Designing a minibinder for an SCP2 domain-containing protein

A phenylalanine on a strand sits among leucines and a methionine, forming an oily patch on our target, an SCP2 domain-containing protein from Sphingomonadaceae. Nearby lie an exposed strand edge and a helix rich in positive charge.

Target sequence: MTMIFAGPQWIERIKELLARLVTENSDRLAGHHFSLSETFTSVPPDGGTSFWAARIEGGKVRFGDAPDPDADFALVAEQTAALPGAMLIYDGATEQMLKAANDHRRAMIAAGRMTIRVGSHKAPEPIMAVLRELHDSIAKETAV

Starting binder, 64 residues: MDDDDDDDDDRLRLLFSPFGIALVVALLRAANGDPSSDSFEEVSLEEFDAAWKLIKKIMKKRKR

That phenylalanine is the target's Phe73, and the binder reaches it with the second of its three helices. Every structure here is a computed model, and every binding outcome is a prediction, not a measurement. Each variant mutates the binder and is compared with the parent sequence, the best design up to that point.

1. Problem: Leu14 touches target Met128 and Arg132, and Leu23 touches target Lys122. What happens with Leu14 to Lys and Leu23 to Val? Solution: Predicted affinity falls, and the variant has no reliable placement on the target. A lysine beside Arg132 may be repelled, but the two mutations cannot be separated. The parent sequence stays.

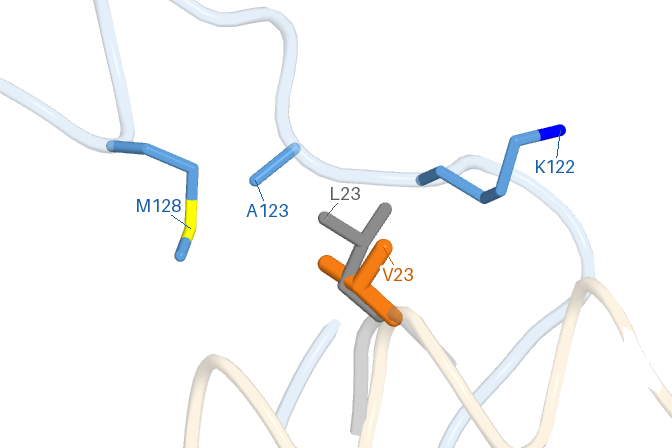
Leu23 to Val near target Lys122, Ala123 and Met128, with the old side chain gray, the new one orange and target residues blue. These views use one predicted model apiece and draw its polar contacts as dashes; the text counts only contacts that most of the models share.

2. Problem: Phe16, in helix 1, rests against target Leu98 while its backbone hydrogen-bonds to Arg105. How does Phe16 to Tyr fare? Solution: It is expected to reduce affinity sharply, and its position becomes uncertain. The added hydroxyl may be hard to accommodate in these partly oily surroundings, though no contacts confirm this.

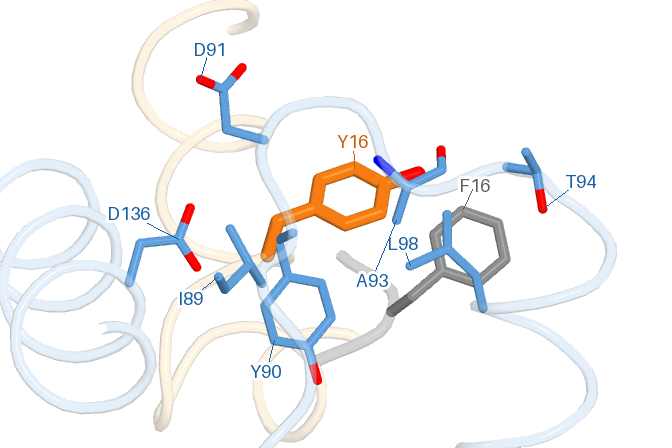
Phe16 to Tyr, overlaid on the parent's pose, near target Tyr90, Ala93 and Leu98.

3. Problem: In helix 3, Leu45 meets target Arg106, Ile109 and Ala110, and Asp49 forms a salt bridge with Arg106. What about Leu45 to Val with Asp49 to Tyr? Solution: The predicted effect is strongly negative, with no trustworthy complex. Valine has less reach and tyrosine lacks the negative charge, so either could be responsible.

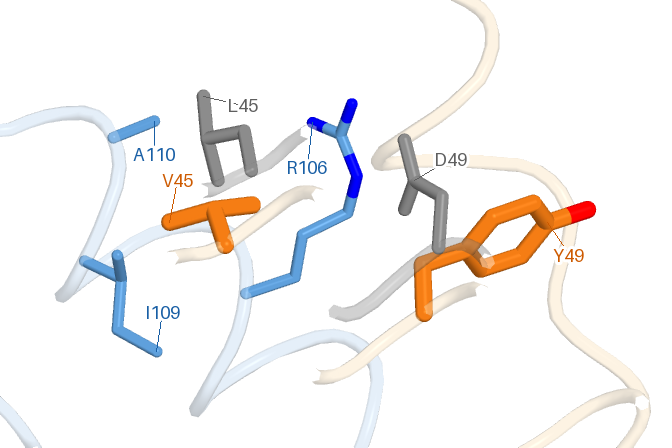
Leu45 to Val and Asp49 to Tyr, overlaid on the parent's pose, with target Arg106, Ile109 and Ala110.

4. Problem: Asp10 lies near the like-charged target Asp91, and Ala26 grazes target Val118, Gly119 and Lys122. What do Asp10 to Trp and Ala26 to Glu do? Solution: Predicted affinity holds steady. Trp10 hydrogen-bonds to Asp91 and touches Arg132, while Glu26 meets Val118 and Lys122. These added contacts bring no net benefit, and neither mutation is kept.

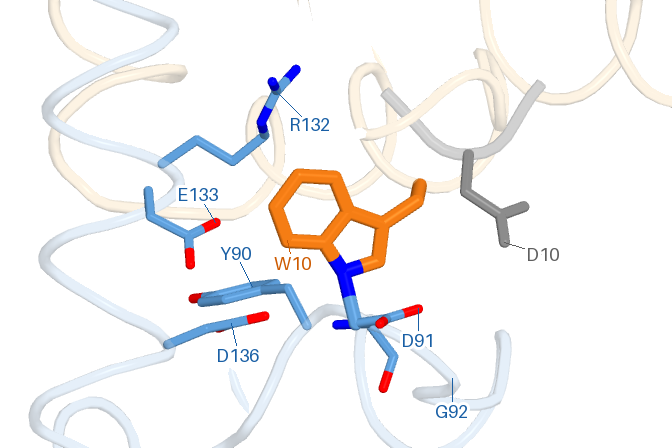
Asp10 to Trp beside target Asp91 and Arg132.

5. Problem: Val43, in the binder's long loop, pairs its backbone with target Ile116 and sets its side chain against Ile116 and Val118. What follows from Val43 to Lys? Solution: The variant is predicted to bind far more weakly, and its docking is in doubt. Pressing a charge against two hydrophobic side chains probably costs too much lost hydration.

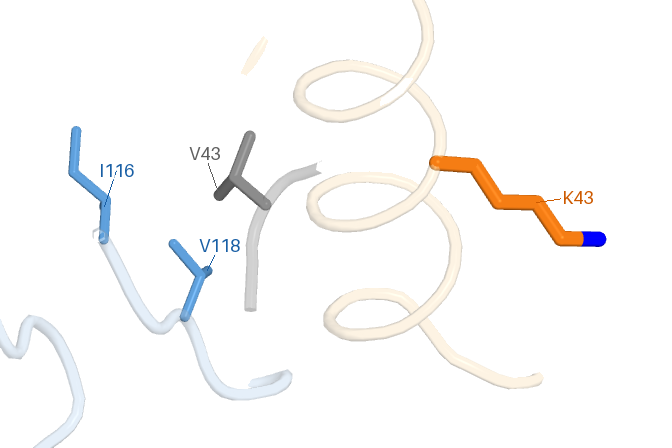
Val43 to Lys, overlaid on the parent's pose, with target Ile116 and Val118.

6. Problem: Returning to Phe16 and its contact with target Leu98, what does Phe16 to Trp do? Solution: Predicted affinity is essentially unchanged, so the parent sequence stands. Trp16 keeps Leu98 and the backbone bond to Arg105, and also reaches Glu95 and Lys99. Since this larger ring fits, tyrosine's trouble was probably its hydroxyl rather than bulk alone.

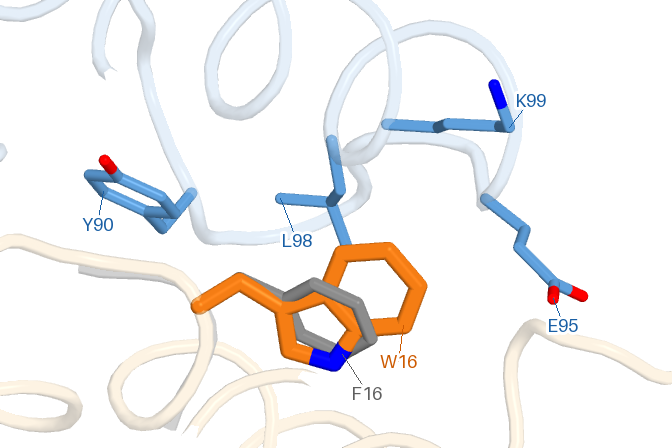
Phe16 to Trp near target Glu95, Leu98 and Lys99.

7. Problem: Phe19, in helix 2, sits among target Leu36, Phe73, Met128 and Leu131. How does Phe19 to Ile compare? Solution: The predicted effect is neutral, and the mutation is not adopted. Ile19 trades Leu36 for Phe34 and keeps the rest, suggesting that this patch accepts hydrophobic side chains with or without a ring.

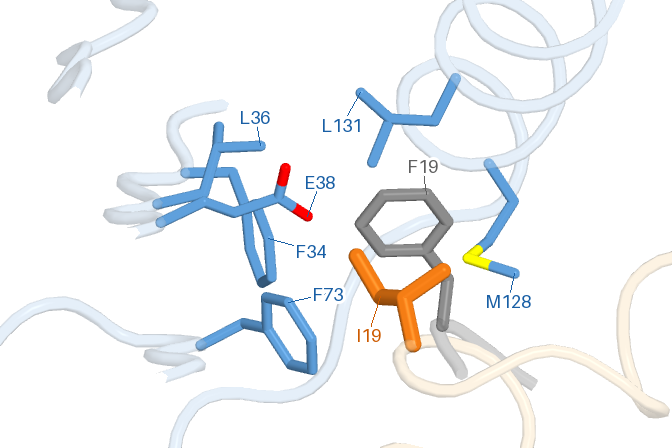
Phe19 to Ile among target Phe34, Leu36, Phe73, Met128 and Leu131.

8. Problem: Val43 lies against target Ile116 and Val118, and Trp52, in helix 3, against target Lys99 and Asn102. What comes of Val43 to Ile with Trp52 to Tyr? Solution: The pair is expected to enhance affinity greatly, and this variant becomes the parent sequence. Ile43 keeps valine's partners and backbone pairing, Tyr52 touches only Asn102, and binder Phe16 gains a backbone hydrogen bond to Asn102. Isoleucine may cover the strand more fully, or the smaller ring may let helix 3 settle. Neither can be credited alone.

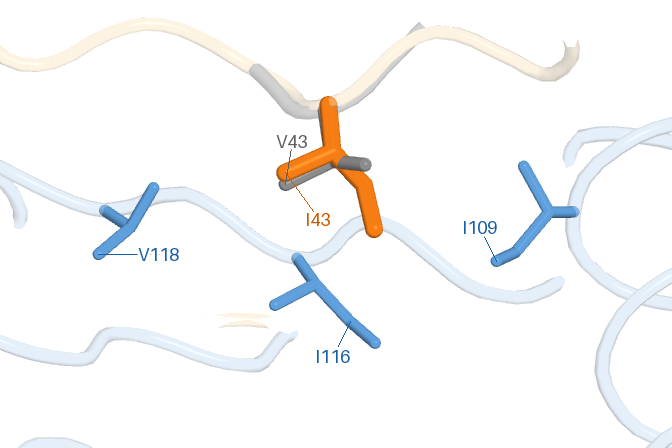
Val43 to Ile with target Ile109, Ile116 and Val118.

9. Problem: Ser37, in the long loop, now only brushes target Ser120. What is the result of Ser37 to Tyr? Solution: Predicted affinity drops steeply. The binder shifts on the target, and Tyr37 finds no stable partner. Perhaps the loop's shape depends on a small residue here, but the contacts leave the cause open.

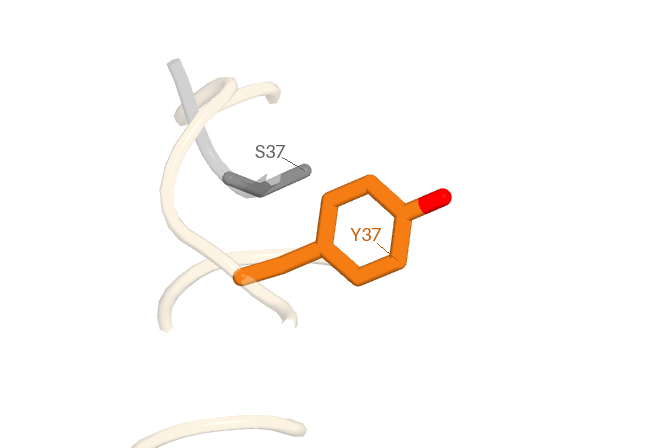
Ser37 to Tyr, with the old binder overlaid on the new pose and no target residue near enough to draw.

10. Problem: Phe40, further along the loop, touches target Asp70, Ala71 and Gly119, and its backbone hydrogen-bonds to Arg117. How does Phe40 to Val turn out? Solution: Predicted affinity rises, making this the new parent sequence. Val40 gives up Ala71, keeps the other contacts and nestles against Arg117 and Val118. Binder Leu14 also picks up target Tyr90 and Leu131. Valine favors an extended backbone, which plausibly suits a segment running along a strand.

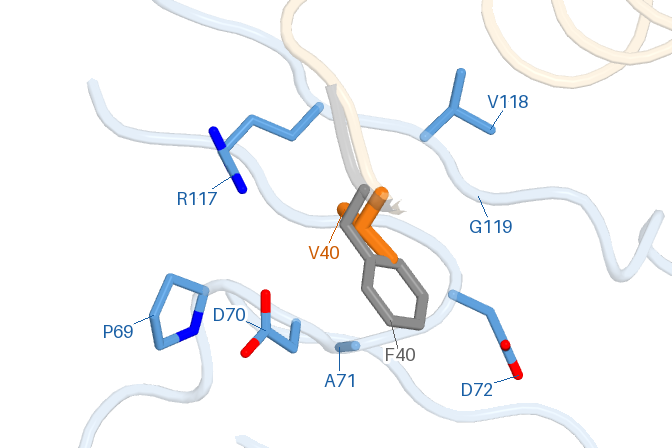
Phe40 to Val near target Asp70, Ala71, Arg117, Val118 and Gly119.

11. Problem: Phe19 occupies the patch of target Leu36, Phe73, Met128 and Leu131. What happens with Phe19 to Gly? Solution: The predicted effect is heavily negative. Gly19 scarcely reaches Phe73, and binder Leu14 and Pro18 lose target Leu131 and Leu75, respectively. Unlike isoleucine, glycine probably leaves a cavity, and it may also loosen the helix.

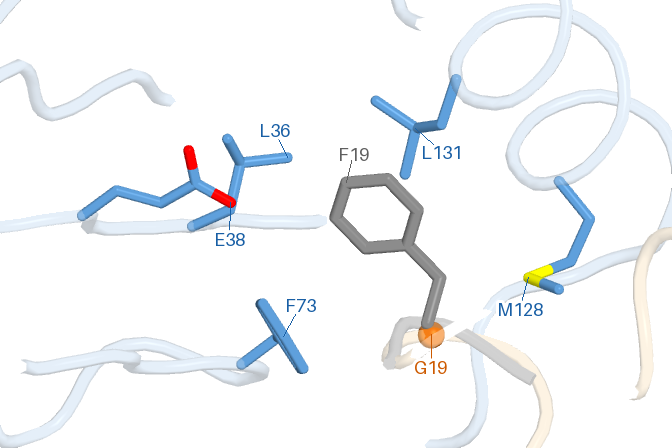
Phe19 to Gly among target Leu36, Phe73, Met128 and Leu131.

12. Problem: Asp10 still faces the negative charge of target Asp91. What does Asp10 to Arg change? Solution: Predicted affinity hardly moves, and Asp10 stays. Arg10 forms a salt bridge with Asp91 but also lies against the positive Arg132. Competition from water and that neighboring charge may cancel the benefit.

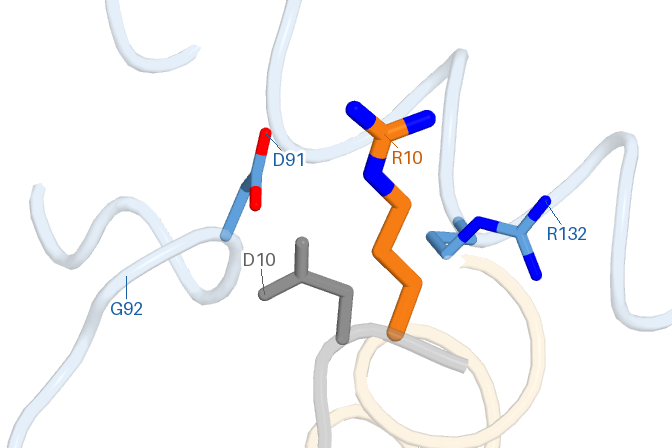
Arg replacing Asp10 near target Asp91, Gly92 and Arg132.

13. Problem: Ala22 touches target Phe73 and Val118, and Glu41 pairs its backbone with Val118. What about Ala22 to Glu with Glu41 to Asp? Solution: Much weaker binding is predicted. Asp41 keeps the pairing, Glu22 lies against Phe73, Ile116 and Val118, and binder Arg13 loses side-chain contact with target Tyr90, Gly92 and Ala93. A charge in oily surroundings is the likelier cause, though Asp41 may contribute.

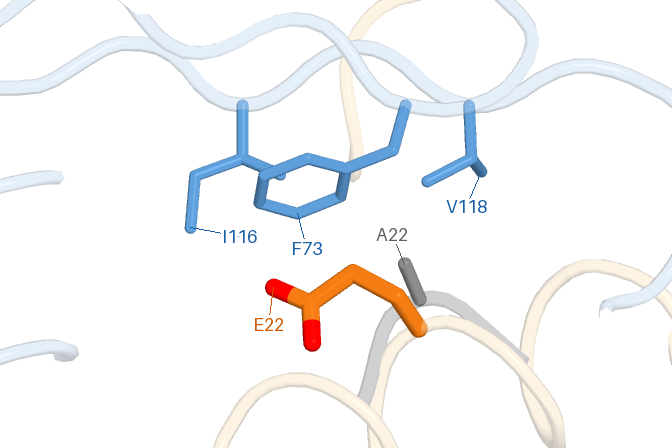
Ala22 to Glu with target Phe73, Ile116 and Val118.

14. Problem: Asp10 sits near target Asp91, and Phe48 lies along target Asn102, Arg105, Arg106 and Ile109. How do Asp10 to Arg and Phe48 to Tyr fare together? Solution: The predicted effect is negligible, and neither is retained. Tyr48 adds hydrogen bonds to Asn102 and Arg105, while Arg10 touches Asp91 without a salt bridge and sits close to Arg132. Contacts lost by binder Arg13 and Leu14 may offset any gain.

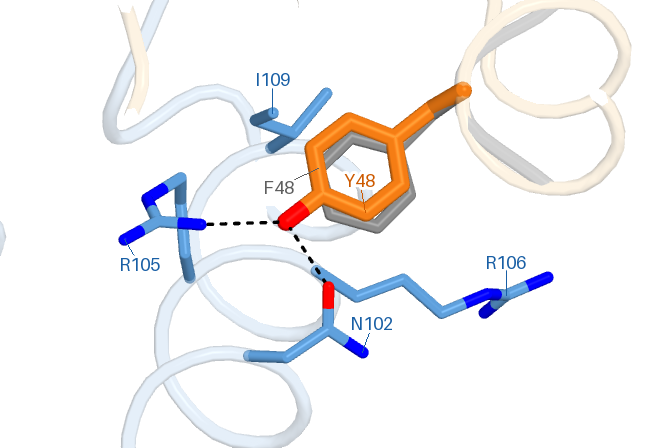
Phe48 to Tyr with target Asn102, Arg105, Arg106 and Ile109.

15. Problem: With Phe48 lying along that same target helix, what does Phe48 to Tyr do alone? Solution: Predicted affinity stays level, and Phe48 remains. The hydrogen bonds to Asn102 and Arg105 reappear, and the ring still meets Arg105, Arg106 and Ile109. The new bonds may simply replace ones these polar groups made with water.

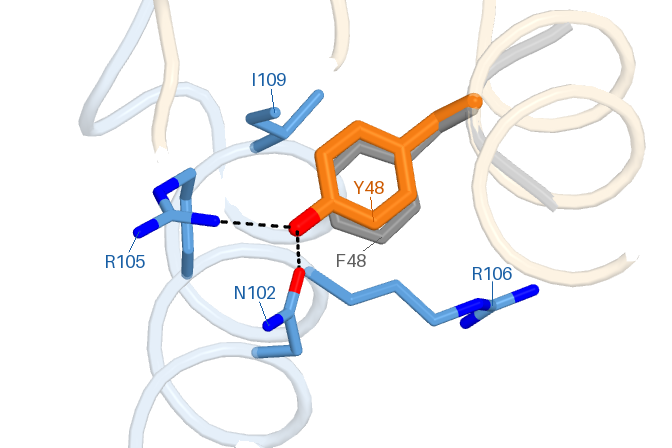
Phe48 to Tyr as a single mutation, beside target Asn102, Arg105, Arg106 and Ile109.

16. Problem: Arg13 touches target Tyr90, Gly92, Ala93 and Leu98, and hydrogen-bonds to the backbone of Ala93. What follows from Arg13 to Tyr? Solution: The mutation is expected to reduce affinity. Tyr13 keeps only Leu98, and binder Leu14, Phe16 and Pro18 each lose contacts too. Arginine's flexible length and hydrogen-bonding tip probably fit this target loop better than a rigid ring.

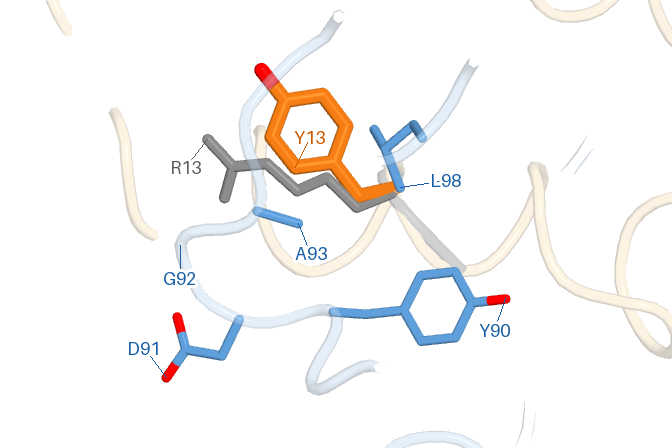
Arg13 to Tyr near target Tyr90, Gly92, Ala93 and Leu98.

17. Problem: Phe19 fills the patch around target Phe73, and Leu23 touches target Lys122 and Met128. What comes of Phe19 to Val with Leu23 to Gln? Solution: The variant is predicted to bind about as well as the parent sequence, which stays. Val19 retains just Phe73 and Met128. Gln23 keeps leucine's partners and hydrogen-bonds to the backbone of Ala123, possibly making up for the smaller residue at 19.

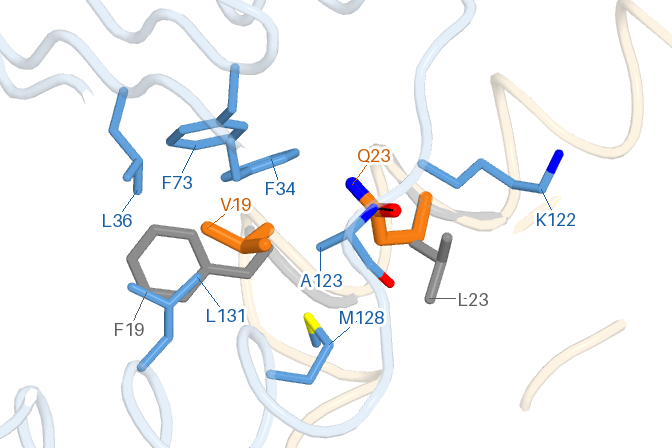
Phe19 to Val and Leu23 to Gln near target Phe73, Lys122, Ala123 and Met128.

18. Problem: Gly20, in helix 2, makes only glancing contact with target Met128. How does Gly20 to Val fare? Solution: Predicted affinity falls a long way. Val20 presses against Met128, while binder Leu14, Phe16 and Pro18 lose their contacts with target Leu131, Asn102 and Leu75, respectively. The added bulk may wedge the helix away from its seat.

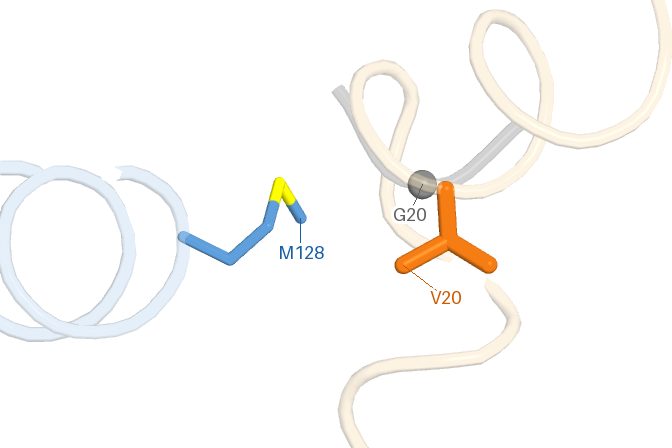
Gly20 to Val beside target Met128.

The best design is variant 10, which carries Phe40 to Val, Val43 to Ile and Trp52 to Tyr. It is predicted to bind far more tightly than the starting binder, with a confidently modeled interface.

Final sequence: MDDDDDDDDDRLRLLFSPFGIALVVALLRAANGDPSSDSVEEISLEEFDAAYKLIKKIMKKRKR

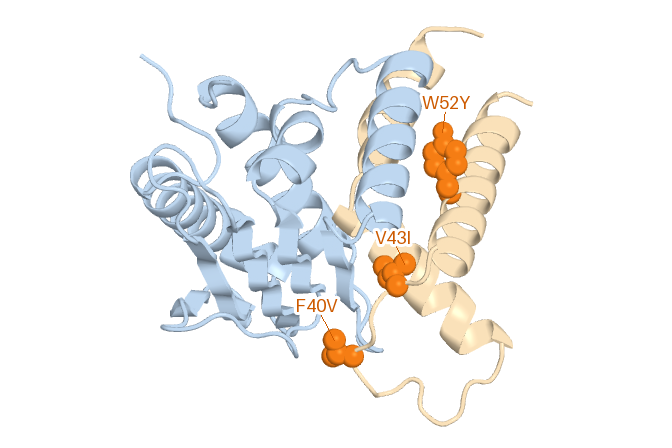
The final complex, with the target pale blue, the binder pale orange and side chains that differ from the start as orange spheres.

So what does this target want? At its Phe73 patch, the predictions favor a hydrophobic side chain at binder position 19, with Gly20 and Ala22 small beside it. Along its Ile116 to Val118 strand, they favor backbone pairing, with Val40 and Ile43 supplying branched, oily side chains. Against its charged helix, the favored design places an aromatic ring at 48, alongside Leu45, Asp49 and Tyr52, three residues tested only in paired mutations. In helix 1, the models prefer Arg13 for the target's Ala93 backbone and Phe or Trp at 16 for Leu98.

The predictions argue against charge at 43 and probably 22, glycine at 19, added bulk at 20, and tyrosine at 13, 16 or 37. Extra polar bonds from positions 10 and 48 bring no predicted gain.